Editing an antibody Fv against DNA primase

Target, a gammaproteobacterial DNA primase or one domain of it: MAGRIPRVFINDLLARTDIVDLIDARVKLKKQGKNFHACCPFHNEKTPSFTVNGEKQFYHCFGCGAHGNAIDFLMNYDKLEFVETVEELAAMHNLEVPFKQAAAPARSSAIRGKRFIS

Starting antibody: VH: QVQLQQSGAEVMKPGASVKISCKGTGYTDTSLAIEWVKQRPGHGLERIGEIVPLIDAANYNEKFRGKATFTADKSSKTAYMQLSSLTSEDSAVYYCARGYNKLPSMIYWGQGTSVTVSS VL: DVLMTQTPLSLPVSLGDQASISCRSSQSLFYSKRGNQVEWYLQKPGQSPKLLIYKASNRLSGVPDRFSGSGSGTDFTLKISRVEAEDLGVYYCFQSVTLPKTFGGGTKLEIK

Backbone model:
């Protein structure tokens, strides 16, 4: 079923996810003040330029400019599409993705291609 | 329709400080960096560094550490660069720039701010 | 620091000529997950710089197809297949990953 994922579900997933823990499991982070640092996983470097902020739940690489939230990180790191990433993240929290349904066809008049229910 | 509007030209004395503003319109995303670039007459372009307004984190070319200080006001979408202890070497046009969407390249540029340091 | 060496410093052309600008870096700018991290900028007289090419060969939307970028590793080229008057100005290459990020010295494209 092709469908749209409700924005409120995406926001709930992000709220349940600690980007610092998610990233640290893959790329060891070192705390420095309010931020965490590492060499960037998206380009080769010797001097750390990859920054993770726990309060804003956001990463930024000063070298290559890679940035985003936990979903963006997984998309870029695991090379997944958006829907796949949301499904993986939901599975980590034992949730199913609530895709919006296509509108139900009217009994007597609906034009019959596959249609979506909202 | 992304636009970056910089503050006006400044004529300054050696040893003073100056603060250049860069106000953005036409976007809502504060997660992209605001980059700062210096251009002296006859010297080409030189990148000073960047600030990420969302997380208030900055990175500087070491050459400009102690010379330039970046700040940002997310609510007004305005980035600032302060230059301290001005010398004639600081006489230049200064640009701010930012990316768009997921492309961090310097796509949108301010019009430039001329700083002239003279005795 | 990564040194970006542009040649030539000045490139006089006639309108309609092909132009070729070289940029050589002091270290490889190829990153296995990011590609070649080189950008090309044009600064026309009295204007702010404008991005033309990113990742060595990708034209920014709205940039004419007479502009093409190529190269890999340490050697990069910007070509203009048929120079028009609006193409005149100073071209800068830029390495966009290794801190500090650095511009080349510039190449002035001008009418001979």
């Amino acid at each position: 079923m092709a469908g749209r994922i409700p924005r409120v579900f995406i926001n709930d997933l992000l709220a349940r996810t600690d980007i610092v823990d998610l990233i640290d499991a893959r790329v060891k982070l070192k705390k420095q003040g309010k931020n965490f640092h590492a060499c960037c996983p998206f380009h080769n470097e010797k001097t750390p330029s990859f920054t993770v902020n726990g309060e804003k739940q956001f990463y930024h690489c000063f070298g290559c400019g890679a940035h985003g939230n936990a979903i963006d990180f997984l998309m870029n790191y695991d090379k997944l599409e958006f829907v796949e990433t949301v499904e993986e993240l939901a599975a980590m929290h034992n949730l199913e993705v609530p895709f919006k349904q296509a509108a139900a066809p009217a009994r007597s008049s609906a034009i019959r291609g596959k249609r979506f229910i909202s | 329709q992304v636009q970056l509007q910089q503050s006006g030209a400044e004529v300054m004395k050696p040893g003073a400080s100056v603060k250049i503003s860069c106000k953005g319109t036409g976007y809502t995303d504060t997660s992209l960096a605001i980059e700062w670039v210096k251009q002296r007459p006859g010297h080409g372009l030189e990148r000073i560094g960047e600030i990420v307004p969302l997380i208030d984190a900055a990175n500087y070319n070491e050459k400009f550490r102690g010379k330039a200080t970046f700040t940002a006001d997310k609510s007004s979408k305005t980035a600032y660069m302060q230059l301290s202890s001005l010398t004639s070497e600081d006489s230049a046009v200064y640009y701010c720039a930012r990316g768009y969407n997921k492309l961090p390249s310097m796509i949108y540029w301010g019009q430039g701010t001329s700083v002239t340091v003279s005795s | 620091d990564v040194l970006m060496t542009q040649t030539p410093l000045s490139l006089p052309v006639s309108l309609g000529d092909q132009a070729s600008i070289s940029c050589r870096s002091s270290q490889s700018l190829f990153y296995s997950k990011r590609g070649n991290q080189v950008e090309w900028y044009l600064q026309k007289p009295g204007q702010s710089p404008k991005l033309l090419i990113y990742k060595a060969s990708n034209r920014l939307s709205g940039v004419p197809d007479r502009f093409s970028g190529s190269g890999s590793g340490t050697d990069f080229t910007l070509k203009i297949s048929r120079v028009e008057a609006e193409d005149l100005g100073v071209y800068y290459c830029f390495q966009s990953v290794t801190l500090p990020k650095t511009f080349g010295g510039g190449t002035k494209l001008e009418i001979k």

The site consists of strands and loops, with Asp72 on a helix. At the start, the heavy chain covers Phe58, His60, Phe62 and His67 and reaches Asp72, while the light chain meets the loops around His43 and Cys64. Antibody residues are always marked heavy or light, and unmarked residues are the target's. Numbering runs sequentially along each chain, without an antibody scheme. All structures and binding outcomes here are computational estimates, and none has been measured. Each step edits the parent sequence, the best design so far.

1. Q: Heavy Ser31 rests on Phe58, while light Arg34 touches Phe42 and hydrogen-bonds to the Cys64 backbone. How would heavy Ser31Gly + light Arg34Ala change engagement with the target?
A: It strengthens predicted engagement, and both edits are kept. Both new residues only graze the target, and light Leu99 leaves Gly63, so the contacts do not explain the gain.

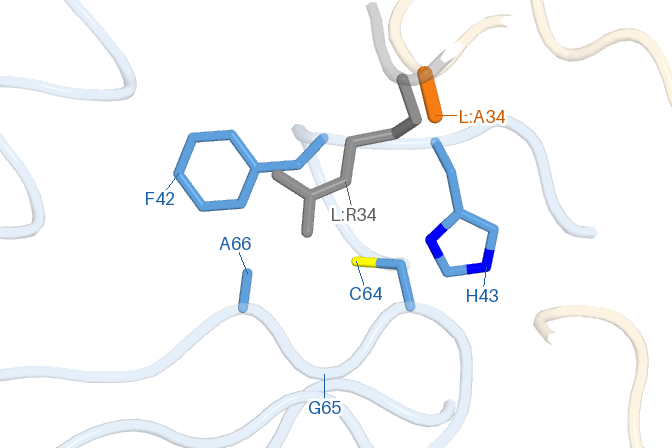
Light Arg34Ala near Phe42, His43 and Cys64, with the old side chain gray, the new one orange and target residues blue. Dashes in these pictures mark polar contacts in a single prediction; the text goes by what most predictions agree on, which may be fewer bonds.

2. Q: Heavy Gly31 skims Phe58, His60 and His67, and light Ser96 skims Gly63. Would heavy Gly31Glu + light Ser96Tyr bind any differently from the parent sequence?
A: Yes, more weakly by prediction, so neither edit stays. Heavy Glu31 reaches Phe58 and light Tyr96 reaches Cys64, but light Val97 loses His43 and Cys64. The tyrosine may crowd its neighbor.

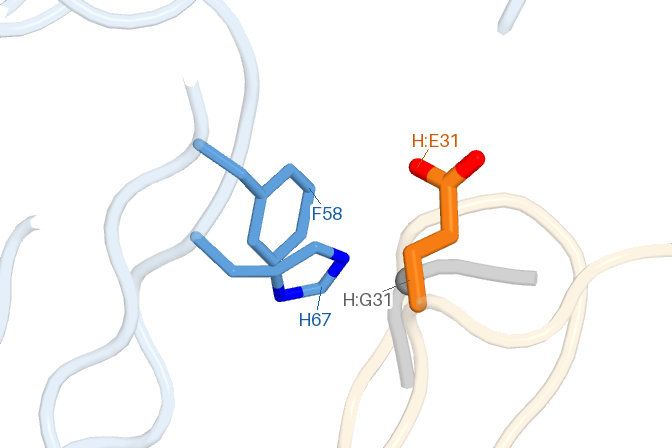
Heavy Gly31Glu beside Phe58 and His67.

3. Q: Heavy Leu32 lies against His67, and heavy Ala58 brushes Phe62. Would heavy Leu32Phe + heavy Ala58Leu be preferred over the parent sequence?
A: No, the parent sequence is predicted to bind better and stands. Heavy Phe32 finds no lasting contact, and heavy Leu58 still only brushes Phe62. Leucine probably fits against His67 better than a rigid ring does.

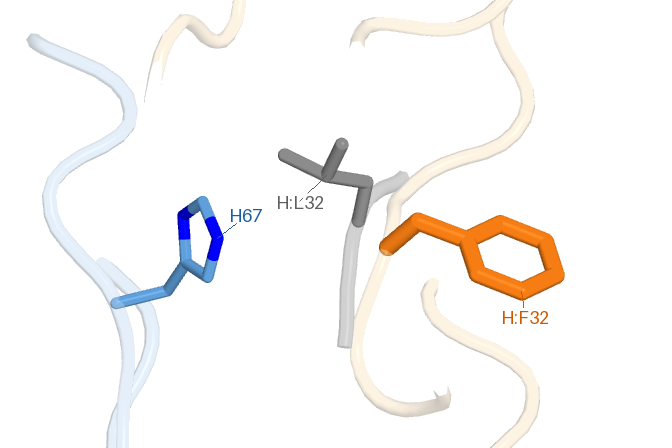
Heavy Leu32Phe with His67.

4. Q: Heavy Leu54 contacts Lys56 and Phe58, heavy Asn59 contacts Phe62, and light Ser96 grazes Gly63. Does heavy Leu54Asn + heavy Asn59Asp + light Ser96Tyr cost us any binding?
A: Yes, much predicted binding is lost, and we discard the set. Heavy Asp59 keeps Phe62, but heavy Asn54 scarcely reaches its partners. Light Tyr96 again meets Cys64 as light Val97 loses its contacts. Replacing a hydrophobic side chain with a polar one beside Phe58 plausibly adds to the cost.

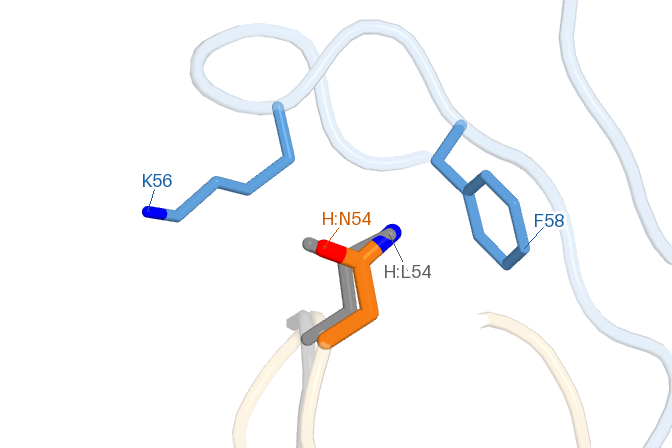
Heavy Leu54Asn beside Lys56 and Phe58.

5. Q: Heavy Ile55 sits against Asn53, Lys56 and Phe58, and light Ser96 just reaches Gly63. Is heavy Ile55Phe + light Ser96Arg likely to strengthen binding?
A: No, predicted binding falls sharply, and the parent sequence stays. Heavy Phe55 trades Lys56 for His60, while light Arg96 only skims Gly63 and Cys64. Either side chain may be too bulky, but this step cannot separate them.

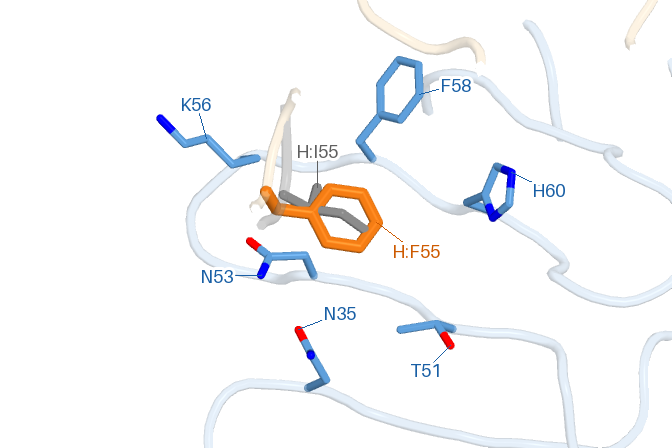
Heavy Ile55Phe among Asn53, Lys56, Phe58 and His60.

6. Q: Heavy Ala58 brushes Phe62, and light Val97 leans on His43 and Cys64. How would heavy Ala58Ser + light Val97Leu change engagement?
A: It weakens modelled engagement, so both edits are dropped. Heavy Ser58 adds no contact, and light Leu97 keeps only His43. Hydrogen bonds vanish from heavy Glu50 to His60 and from light Lys101 to the Phe62 backbone, suggesting a disturbed fit around Phe62.

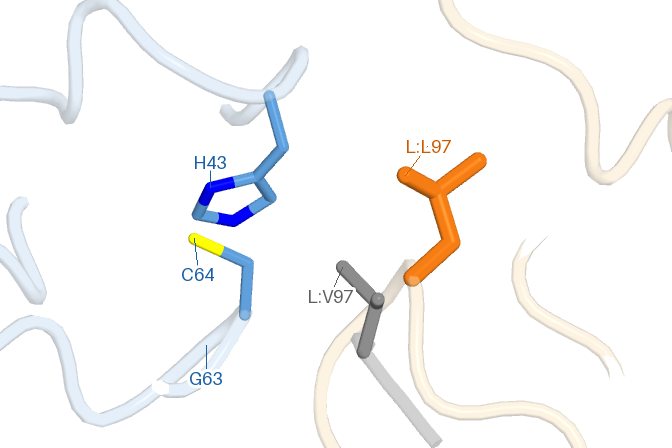
Light Val97Leu beside His43, Gly63 and Cys64.

7. Q: Light Tyr31 touches His43, light Lys33 touches Phe42 and hydrogen-bonds to the Pro41 backbone, and light Val97 meets His43 and Cys64. Would light Tyr31Asp + light Lys33Asn + light Val97Leu bind any differently?
A: Yes, more strongly by prediction, and all three edits enter the parent sequence. Light Asp31 nestles against His43 and Asn44, hydrogen-bonding to the Asn44 backbone and side chain, and light Leu99 regains Gly63. Light Asn33 and light Leu97 make only glancing contact, and heavy Glu50 loses its His60 bond. A carboxylate readily accepts hydrogen bonds from amides, so the aspartate may outweigh these losses, though it is not tested alone.

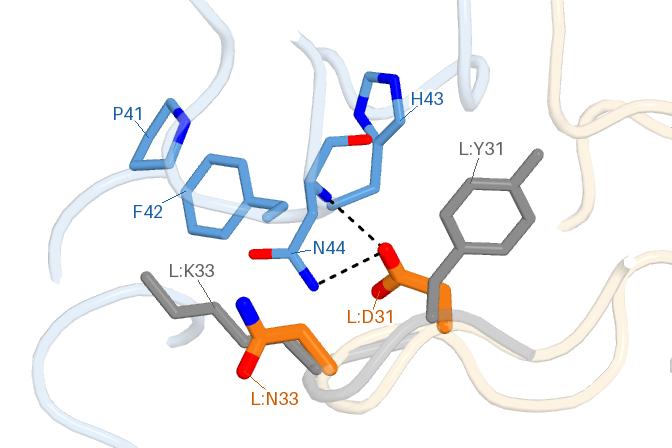
Light Tyr31Asp + light Lys33Asn along Pro41, Phe42, His43 and Asn44.

8. Q: Heavy Asn59 rests on Phe62, and light Asn33 skims the loop from Pro41 to Asn44. Would heavy Asn59Asp + light Asn33Lys be preferred over the parent sequence?
A: Yes, it is predicted to bind better, and we keep both edits. Heavy Asp59 holds Phe62, the restored light Lys33 lies along Phe42 and His43, and heavy Glu50 regains its His60 bond. Lysine's longer chain may cover rings that asparagine hardly reaches, although either edit could contribute.

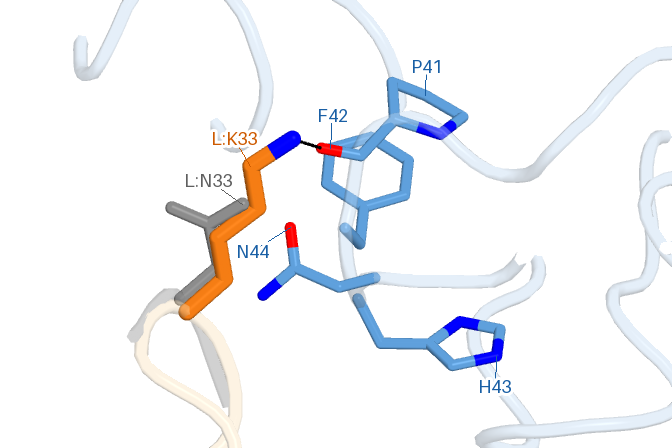
Light Asn33Lys with Pro41, Phe42, His43 and Asn44.

9. Q: Heavy Lys102 forms a salt bridge with Asp72, and light Asp31 touches His43 and hydrogen-bonds to Asn44. Does heavy Lys102Glu + light Asp31Thr cost us anything?
A: Yes, the computed loss of binding is large, and neither edit stays. Heavy Glu102 has no stable partner, light Thr31 touches Asn44 without hydrogen bonding, and light Ser32 also loses its bond to Asn44. Repulsion from Asp72 and the broken polar network are both plausible causes.

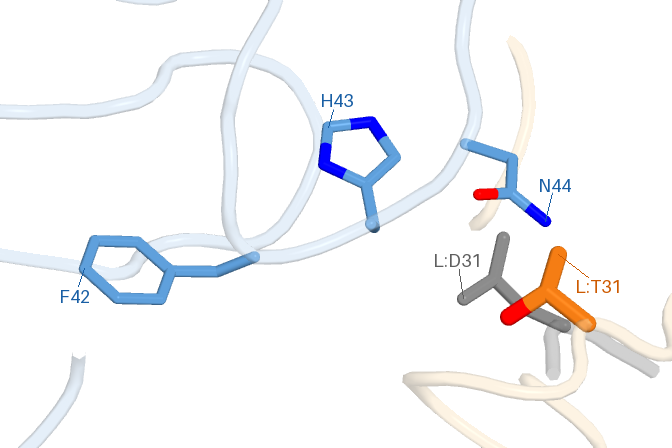
Light Asp31Thr beside Phe42, His43 and Asn44.

10. Q: Heavy Glu50 hydrogen-bonds to His60 and touches Phe62, while light Lys33 covers Phe42 and His43. Is heavy Glu50Leu + light Lys33Trp likely to strengthen binding?
A: No, it is expected to weaken binding greatly, so the parent sequence stands. Heavy Leu50 retains only Phe62, and light Trp33 only Phe42. Leucine's side chain cannot hydrogen-bond, and tryptophan may be too rigid to follow the loop.

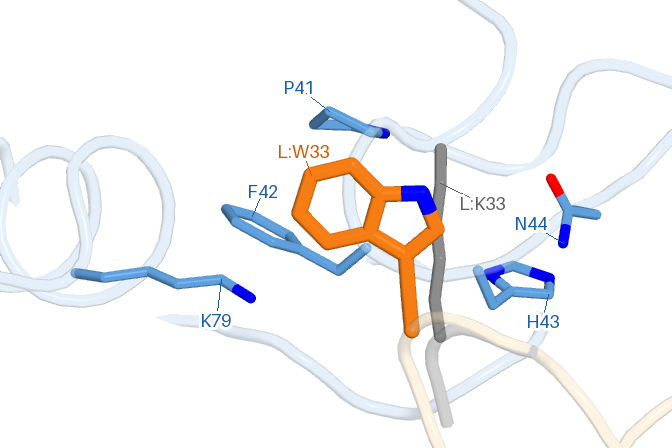
Light Lys33Trp with Pro41, Phe42, His43 and Asn44.

11. Q: Heavy Glu50 engages His60 and Phe62, heavy Leu54 meets Lys56 and Phe58, and light Ser96 grazes Gly63. How would heavy Glu50Lys + heavy Leu54Tyr + light Ser96Asn change engagement?
A: It weakens predicted engagement, and we drop the set. Heavy Tyr54 keeps both partners and adds a hydrogen bond from its own backbone to Lys56, while light Asn96 remains peripheral. Heavy Lys50 keeps Phe62 but loses the His60 bond, a possible cost of removing the acceptor.

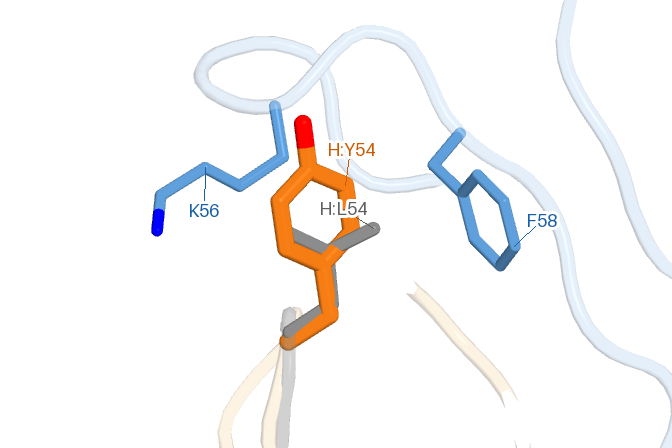
Heavy Leu54Tyr beside Lys56 and Phe58.

12. Q: Light Ser32 hydrogen-bonds to Asn44, and light Ala34 skims Phe42 and His43. Would light Ser32Asn + light Ala34Glu bind any differently?
A: Yes, more weakly in the model, so neither edit is kept. Light Asn32 preserves the hydrogen bond and light Glu34 skims the same residues, leaving the decline unexplained by contacts.

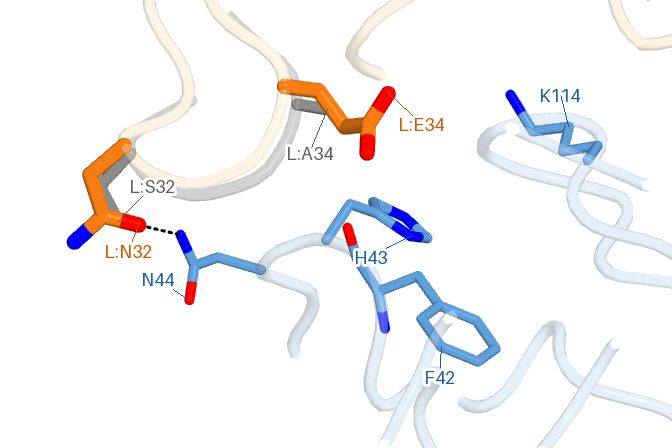
Light Ser32Asn + light Ala34Glu with Phe42, His43, Asn44 and Lys114.

13. Q: Heavy Leu54 and heavy Ile55 cover Lys56 and Phe58, with the isoleucine also on Asn53, and light Leu99 covers Phe62 and Gly63. Would heavy Leu54Gln + heavy Ile55Thr + light Leu99Trp be preferred?
A: No, the parent sequence is predicted to bind far better and remains. The variant cannot be placed reliably on the target, so its contacts are unknown. Lost hydrophobic surface or the tryptophan's bulk could be responsible.

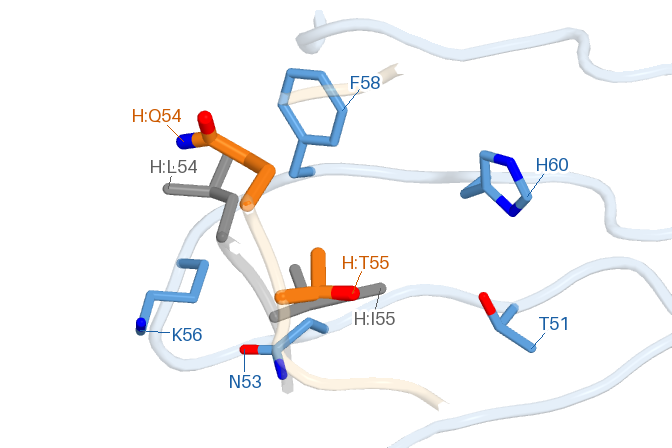
Heavy Leu54Gln + heavy Ile55Thr with Asn53, Lys56, Phe58 and His60.

14. Q: Heavy Lys102 pairs with Asp72, and heavy Pro104 rests on Gly65. Does heavy Lys102Pro + heavy Pro104Ala cost us any binding?
A: Yes, predicted binding drops steeply, and both edits are discarded. The antibody shifts: heavy Pro102 meets Asn76, heavy Ala104 grazes Ile111, heavy Glu50 loses His60 and Phe62, and heavy Val52 moves from Phe62 to Phe58. Removing the salt bridge while relocating a proline probably unsettles the third heavy-chain binding loop.

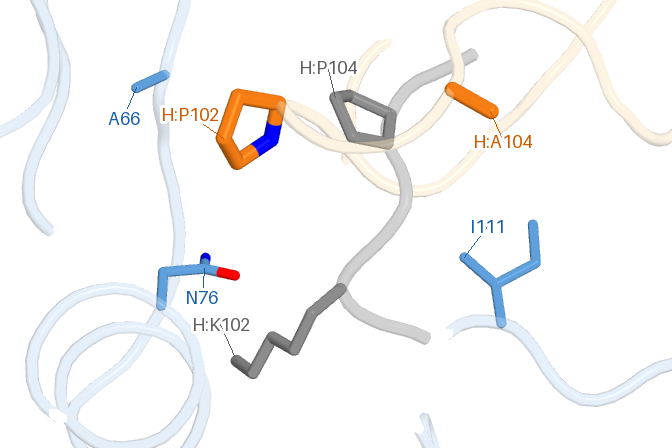
Heavy Lys102Pro + heavy Pro104Ala with Ala66, Asn76 and Ile111, the old binder laid onto the new pose.

The best design comes from step 8 and carries heavy Ser31Gly + heavy Asn59Asp + light Tyr31Asp + light Arg34Ala + light Val97Leu. It is predicted to bind far better than the start, with a confidently modelled interface.

Final antibody: VH: QVQLQQSGAEVMKPGASVKISCKGTGYTDTGLAIEWVKQRPGHGLERIGEIVPLIDAADYNEKFRGKATFTADKSSKTAYMQLSSLTSEDSAVYYCARGYNKLPSMIYWGQGTSVTVSS VL: DVLMTQTPLSLPVSLGDQASISCRSSQSLFDSKAGNQVEWYLQKPGQSPKLLIYKASNRLSGVPDRFSGSGSGTDFTLKISRVEAEDLGVYYCFQSLTLPKTFGGGTKLEIK

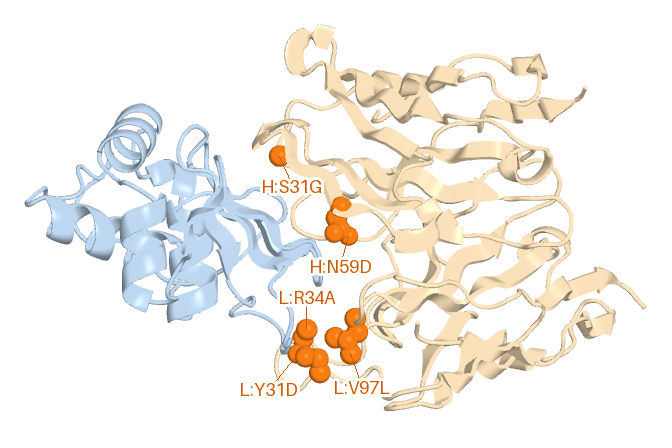
The final complex, with the target pale blue, the binder pale orange and side chains that differ from the start as orange spheres.

What does this target want from a binder? Every step combines edits, so preferences at single positions are inferences. On the heavy chain, the predictions favor aliphatic side chains against the strands: heavy Leu32 on His67, and heavy Leu54 and heavy Ile55 around Phe58. They also favor a positive heavy Lys102 opposite Asp72 and an acceptor, heavy Glu50, beside His60, although step 7 improves without that hydrogen bond. Phe62 is surrounded by heavy Glu50, heavy Val52, heavy Ala57, heavy Asp59 and light Leu99.

On the light chain, the predictions favor short hydrogen-bonding side chains, light Asp31 and light Ser32, at Asn44, and a flexible light Lys33 over Phe42 and His43. Light Lys101 bonds to the backbone of Phe62 and Gly63 but is never varied. The predictions disfavor designs that enlarge light Ser96, put polar amides at heavy position 54, or remove the charge facing Asp72.